# Substitutions in a minibinder against a Burkholderiaceae protein

The target is a gamma-butyrobetaine hydroxylase-like N-terminal domain-containing protein from Burkholderiaceae: MTAPTELVLDHAARALTLRWADGGTQRIDYARLRRACPCAACRALRRRGMVVVAPADLTLAGVEPVGYGICVAFGDGHARGIYPWAYLAELRDDGENAPIDASCADV

The starting design is a 91-residue minibinder: NRRRIILDVEVNGRTYRFIFLVEGGEVTFQRMESDADDSFGERLLRKLLGAKAKDFERIAWRAAFELAERESPGFSLRMRVLEVPAGEEQQ

A model of the two together, with the target as the first chain:
Amino acid sequence: MTAPTELVLDHAARALTLRWADGGTQRIDYARLRRACPCAACRALRRRGMVVVAPADLTLAGVEPVGYGICVAFGDGHARGIYPWAYLAELRDDGENAPIDASCADV
Amino acid sequence: NRRRIILDVEVNGRTYRFIFLVEGGEVTFQRMESDADDSFGERLLRKLLGAKAKDFERIAWRAAFELAERESPGFSLRMRVLEVPAGEEQQ
Repeated sequence: MTAPTELVLDHAARALTLRWADGGTQRIDYARLRRACPCAACRALRRRGMVVVAPADLTLAGVEPVGYGICVAFGDGHARGIYPWAYLAELRDDGENAPIDASCADV
Repeated sequence: NRRRIILDVEVNGRTYRFIFLVEGGEVTFQRMESDADDSFGERLLRKLLGAKAKDFERIAWRAAFELAERESPGFSLRMRVLEVPAGEEQQ
């Protein structure tokens, strides 16, 4: 999966936007990103049927690229999520309520 | 073996373009272009000096985020990092 050509932070709206090489754009709220965190701890919570709750006013403390994706630090202190580009791309089609399933990119 | 990094930053509507030369893992500042008359570009550049190529993009994001947040809690930040061969005449 190719890295996006641009990353835009709109901190007032609590959202980030990715522009992909094919010209497609994608907007993800910070809270959605937090709920979709793919780190081992968050995956374990979801496997147990627990919901990761993120307030609508959740802030980001930082965003750093790591080659194959981004490492995101949230204002709640959670900074364990590394989001691969392919994982982020999957989020764009599902909007606000999509569950994150790293096991399959089914069509 | 010689590469250029083009760093484009837009913060709250102001734009900055930085050009760096990458050689042997070392990053050397070449120039900055901006439509703004303020110190943001210089402050960002200062945080990037001394960064190695392997860490450059990560340091640039961290620095720009910190400076933008310090300027306004409701900031807008757009970044693009391009790495191109600096061959003989990369423009």

The site spans two stretches of the target, T5 to R14 and L60 to P65, both mostly strand. The binder's fourth strand and the loop before it run along the first stretch, making backbone hydrogen bonds with target L7, L9 and H11. Its second helix covers the hydrophobic target residues L7, L9 and P65 and sets two arginines beside target E64.

All structures and binding outcomes described here come from computation, not from measurement. Each step makes substitutions in the parent, meaning the best binder so far.

Step 1. E57->Y + M79->R is predicted to destabilize the complex greatly, so the starting design remains the parent. In that design, E57 rests against target P65, and M79 makes a backbone hydrogen bond with target L7. The variant cannot be placed reliably on the target. A charge near L7 or a bulky ring near P65 could be responsible.

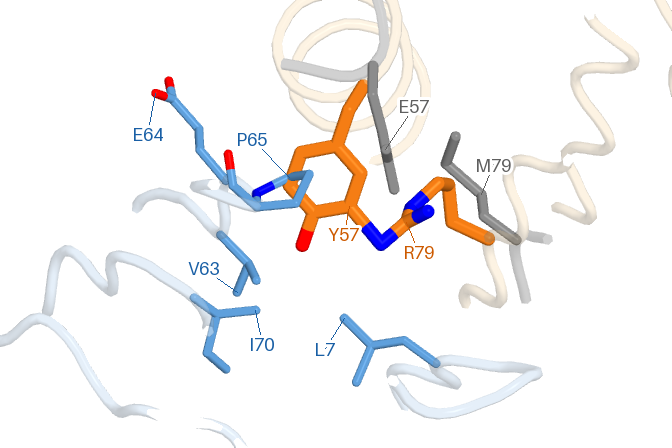
E57->Y + M79->R is overlaid on the parent's pose near target L7, E64 and P65, with old side chains gray, new ones orange and target residues blue. Only one of the repeated predictions is pictured each time, with dashes for its possible hydrogen bonds; a bond that most other predictions lack is treated as absent in the text.

Step 2. With W61->F + F65->N, computed binding goes up, and the variant becomes the parent. The smaller ring at helix position 61 keeps the contacts with target L7, L9 and P65. Position 65 trades packing against target L9 and L60 to G62 for hydrogen bonds to target H11 and the backbone of target A61. Binder V81 gains a backbone hydrogen bond with target T5, while binder F75 loses contact with target L9. The new bonds may outweigh the lost packing, though neither substitution can be credited alone.

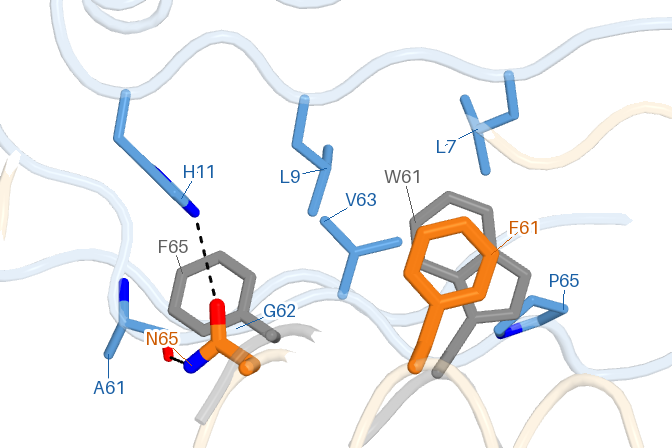
W61->F + F65->N is shown with target L7, L9, H11, A61 and P65.

Step 3. R58->H sends computed binding sharply down and is discarded. R58 lies against target E64, whereas the histidine variant has no dependable docking arrangement. Histidine is shorter and mostly neutral, so it probably suits this acidic neighbor less well.

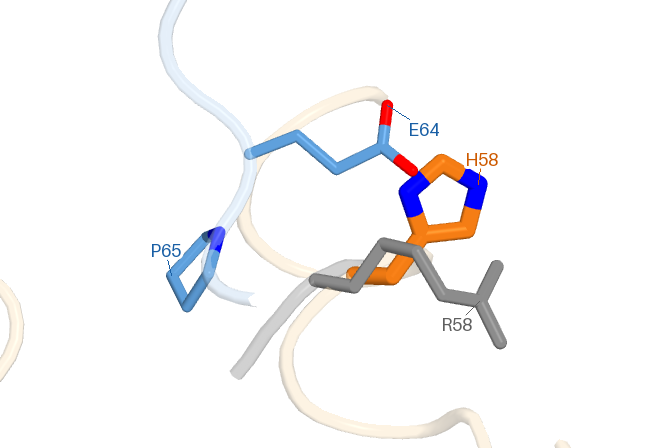
R58->H is shown beside target E64 and P65.

Step 4. S76->V is predicted to stabilize the complex and is carried forward. Serine at this fourth-strand position only grazes target L9 and D10, while valine packs against D10. Valine's branched side chain also favors strand geometry, which may steady the segment that pairs with the target.

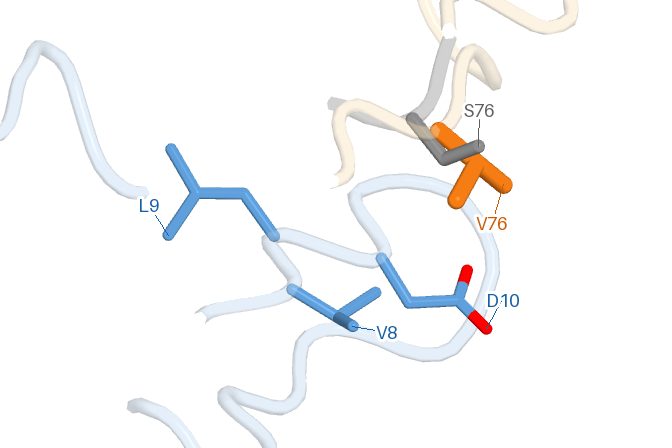
S76->V is shown opposite target V8, L9 and D10.

Step 5. E57->A + G74->D raises computed binding, and both substitutions enter the parent. Alanine retains the helix's contact with target P65. In the loop, glycine hardly reaches target H11 and A12, but aspartate packs against A12 and forms a salt bridge with target R14. Binder N65 loses its hydrogen bond to target H11. The new charge pair is a plausible source of the gain, although A57 may contribute too.

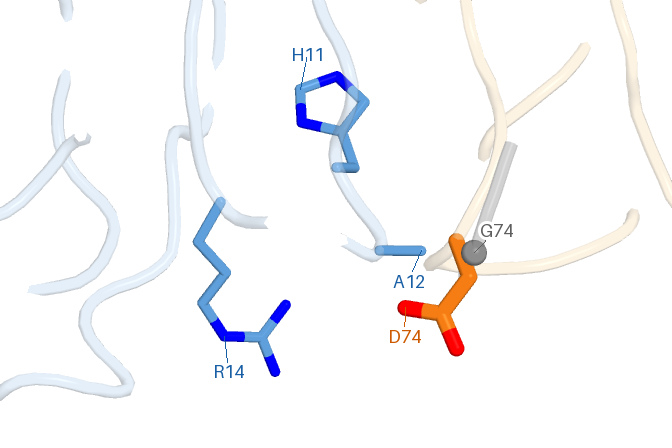
G74->D is shown with target H11, A12 and R14.

Step 6. R78->G is predicted to destabilize the complex severely, and the parent stays. R78 lies across target E6 and V8 and forms a salt bridge with E6. With glycine, the binder shifts: position 78 only brushes target L45 and M50 to V53, and binder N65 loses its bond to target A61. The arginine's contacts, and its greater preference for a strand, probably help keep the two proteins aligned.

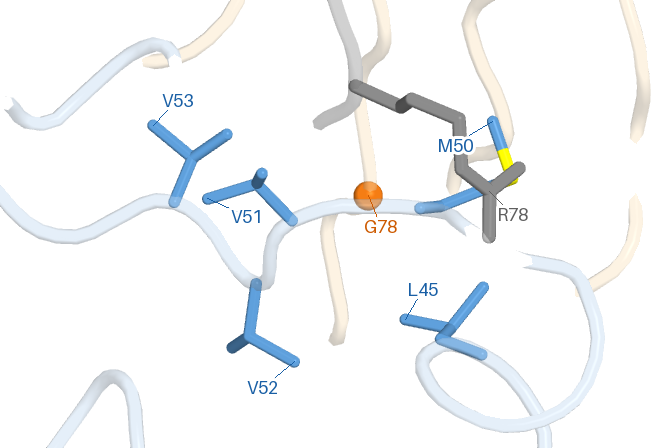
R78->G is shown near target L45 and M50 to V53, with the parent overlaid on the variant's pose.

Step 7. After R62->K + L77->E, computed binding falls steeply, and the pair is dropped. The parent's R62 forms a salt bridge with target E64, and L77 meets target L9 through both backbone and side chain. No trustworthy model of the new complex emerges. Lysine preserves the charge, so a glutamate against hydrophobic L9 seems the likelier cause.

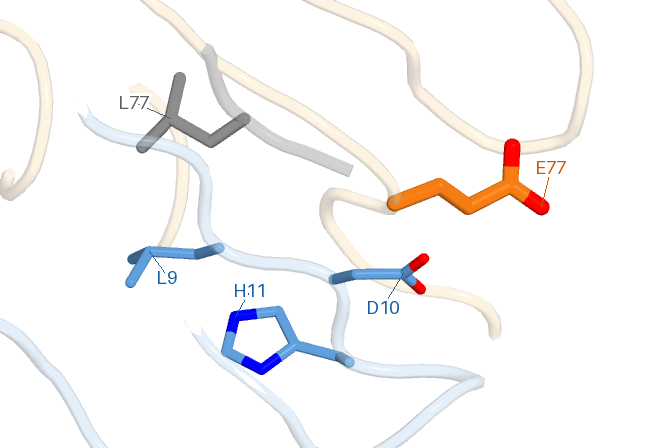
L77->E is overlaid on the parent's pose beside target L9, D10 and H11.

Step 8. F61->Y + R80->M lowers computed binding greatly and is not kept. F61 sits against target L7, L9 and P65, and R80 against target E6, but the variant's placement is uncertain. A hydroxyl in the hydrophobic patch could be costly, as could removing a positive charge near E6.

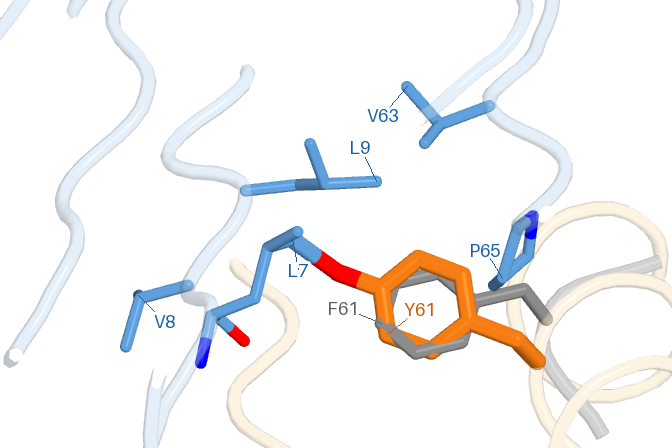
F61->Y is shown among target L7, L9, V63 and P65.

Step 9. F61->M is predicted to destabilize the complex strongly, so F61 stays. The ring's packing against target L7, L9 and P65 gives way to an ill-defined interface. Because methionine is also hydrophobic, this single substitution suggests that the patch favors the shape and rigidity of a ring.

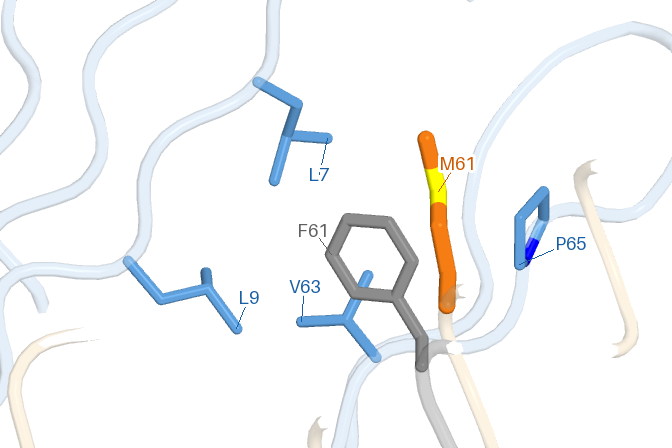
F61->M is shown facing target L7, L9, V63 and P65.

Step 10. With V76->N + R78->M, computed binding goes far down, leaving the parent unchanged. V76 contacts target D10 and R78 contacts target E6 and V8, while the variant finds no convincing fit. Methionine cannot make the salt bridge with E6, and asparagine favors strands less than valine does. Either could contribute.

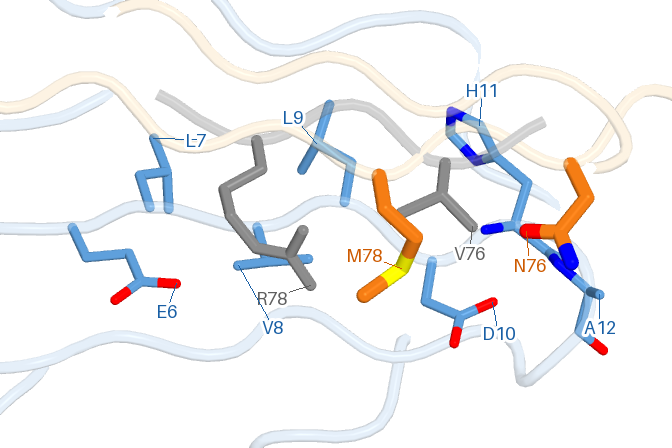
V76->N + R78->M is overlaid on the parent's pose along target E6 to A12.

Step 11. F61->V + V76->Y brings a large drop in computed binding and is set aside. The parent's contacts, F61 with target L7, L9 and P65 and V76 with target D10, have no reliable counterpart in the variant. Valine may be too small to span the patch, though the tyrosine's effect cannot be separated.

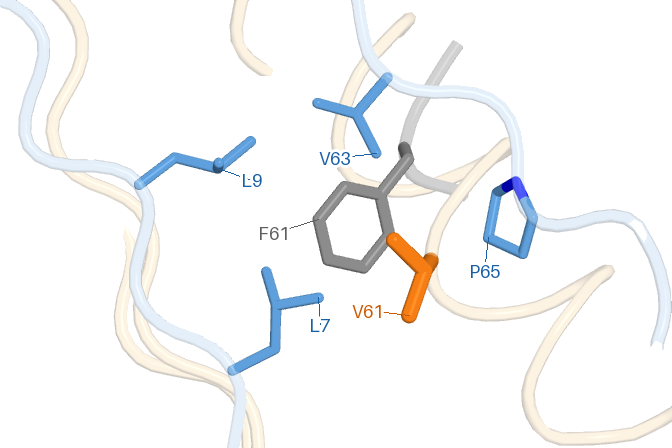
F61->V is shown with target L7, L9, V63 and P65.

Step 12. M79->V + R80->Y is predicted to destabilize the complex greatly, and neither is retained. M79 pairs with the backbone of target L7, and R80 touches target E6. The variant's binding mode is unresolved. Both new residues generally suit strands, so strand preference alone appears insufficient here.

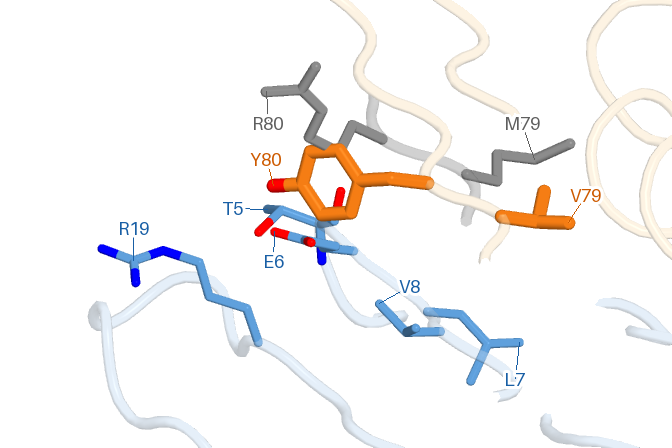
M79->V + R80->Y is overlaid on the parent's pose near target T5 to V8 and R19.

Step 13. D8->E + G25->D takes computed binding far down, and the parent stands. Neither binder D8, in the first strand, nor G25, in a loop, contacts the target consistently, yet the variant cannot be docked with confidence. The contacts do not explain this result.

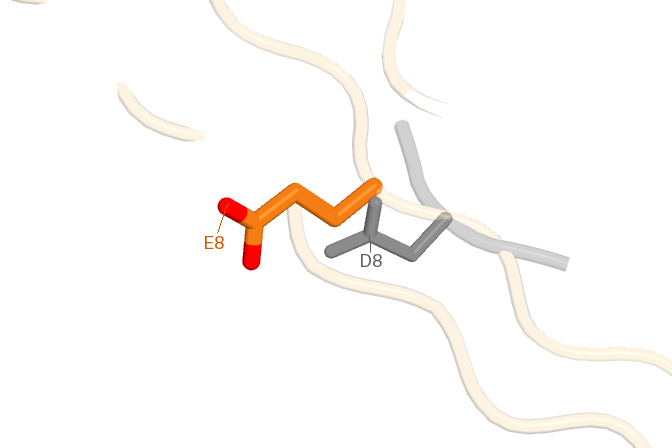
D8->E is overlaid on the parent's pose, with no target residue close enough to draw.

Step 14. For F61->W + D74->N, the prediction is a much less stable complex, and the pair is rejected. F61 covers target L7, L9 and P65, and D74 engages target A12 and R14. The variant has no well-defined position. Tryptophan occupies the same patch in the starting design, so losing the charge opposite R14 may matter, or the larger ring may fit this parent poorly.

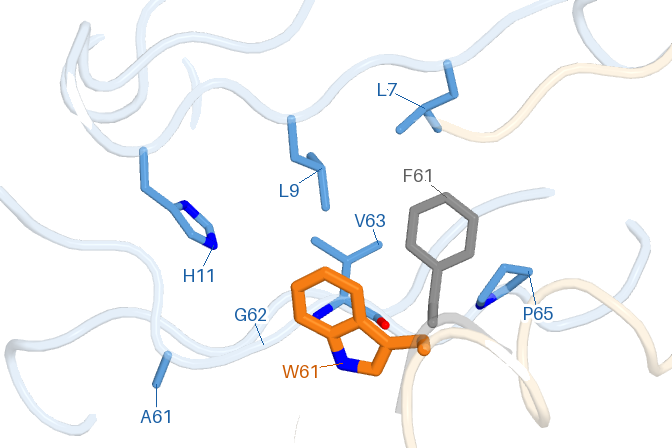
F61->W is shown with target L7, L9, H11, A61 and P65.

Step 15. R58->E + R78->H drives computed binding sharply down and is not adopted. These arginines face target E64 and E6 respectively, and without them the interface is uncertain. Glutamate could repel E64, and histidine is unlikely to sustain the salt bridge with E6, consistent with steps 3 and 6.

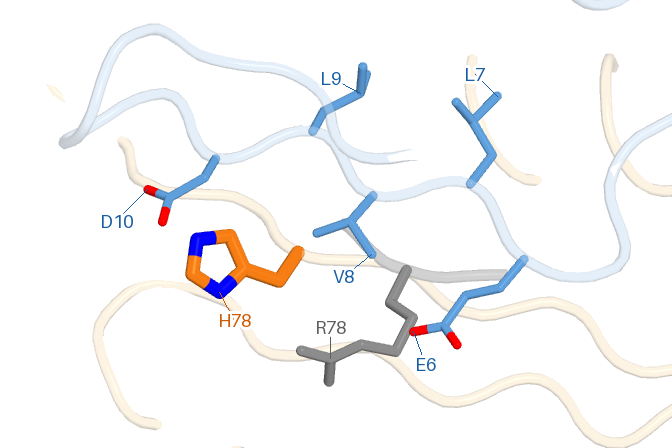
R78->H is overlaid on the parent's pose along target E6 to D10.

Step 16. A57->K + L77->I is predicted to destabilize the complex severely, so the parent is kept. A57 touches target P65, and L77 packs against and hydrogen-bonds to target L9. The variant yields no credible contacts to compare. Isoleucine's earlier branching may disturb the packing, or lysine may be unfavorable beside binder R58.

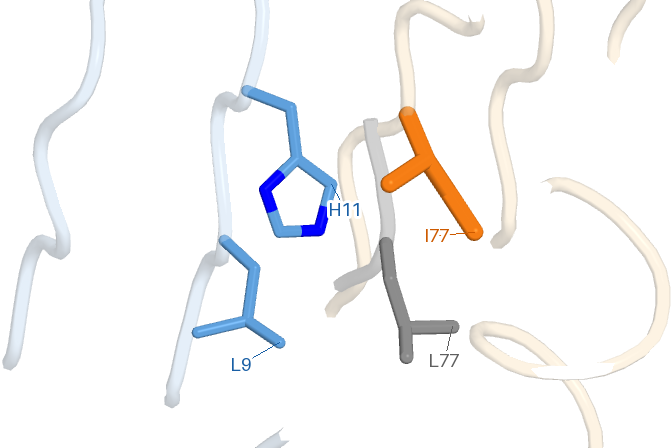
L77->I is overlaid on the parent's pose near target L9 and H11.

The best design carries W61->F + F65->N + S76->V + E57->A + G74->D. Its interface is confidently modelled, and its computed binding is far above that of the starting design.

Its sequence is: NRRRIILDVEVNGRTYRFIFLVEGGEVTFQRMESDADDSFGERLLRKLLGAKAKDFARIAFRAANELAERESPDFVLRMRVLEVPAGEEQQ

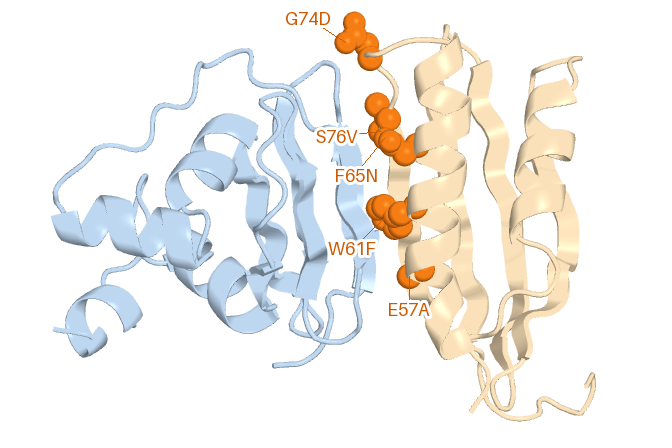
The whole final complex shows the target in pale blue, the binder in pale orange and the side chains that differ from the start as orange spheres.

For this target, the predictions favor a binder strand and loop whose backbone at positions 75, 77, 79 and 81 pairs with target H11, L9, L7 and T5. Along that segment, they favor aspartate at 74 facing target R14, valine at 76 against target D10, leucine at 77 against target L9, and arginine at 78 paired with target E6. On the helix, the favored design has phenylalanine at 61 over target L7, L9 and P65, arginines at 58 and 62 beside target E64, a small alanine at 57, and asparagine at 65 bonded to the backbone of target A61.

The clearest things to avoid, each predicted to be costly on its own, are histidine at 58, methionine at 61 and glycine at 78. The predictions also disfavor charges at 77 or 79, near the target's leucines, and replacement of binder R80, although that evidence comes only from paired substitutions.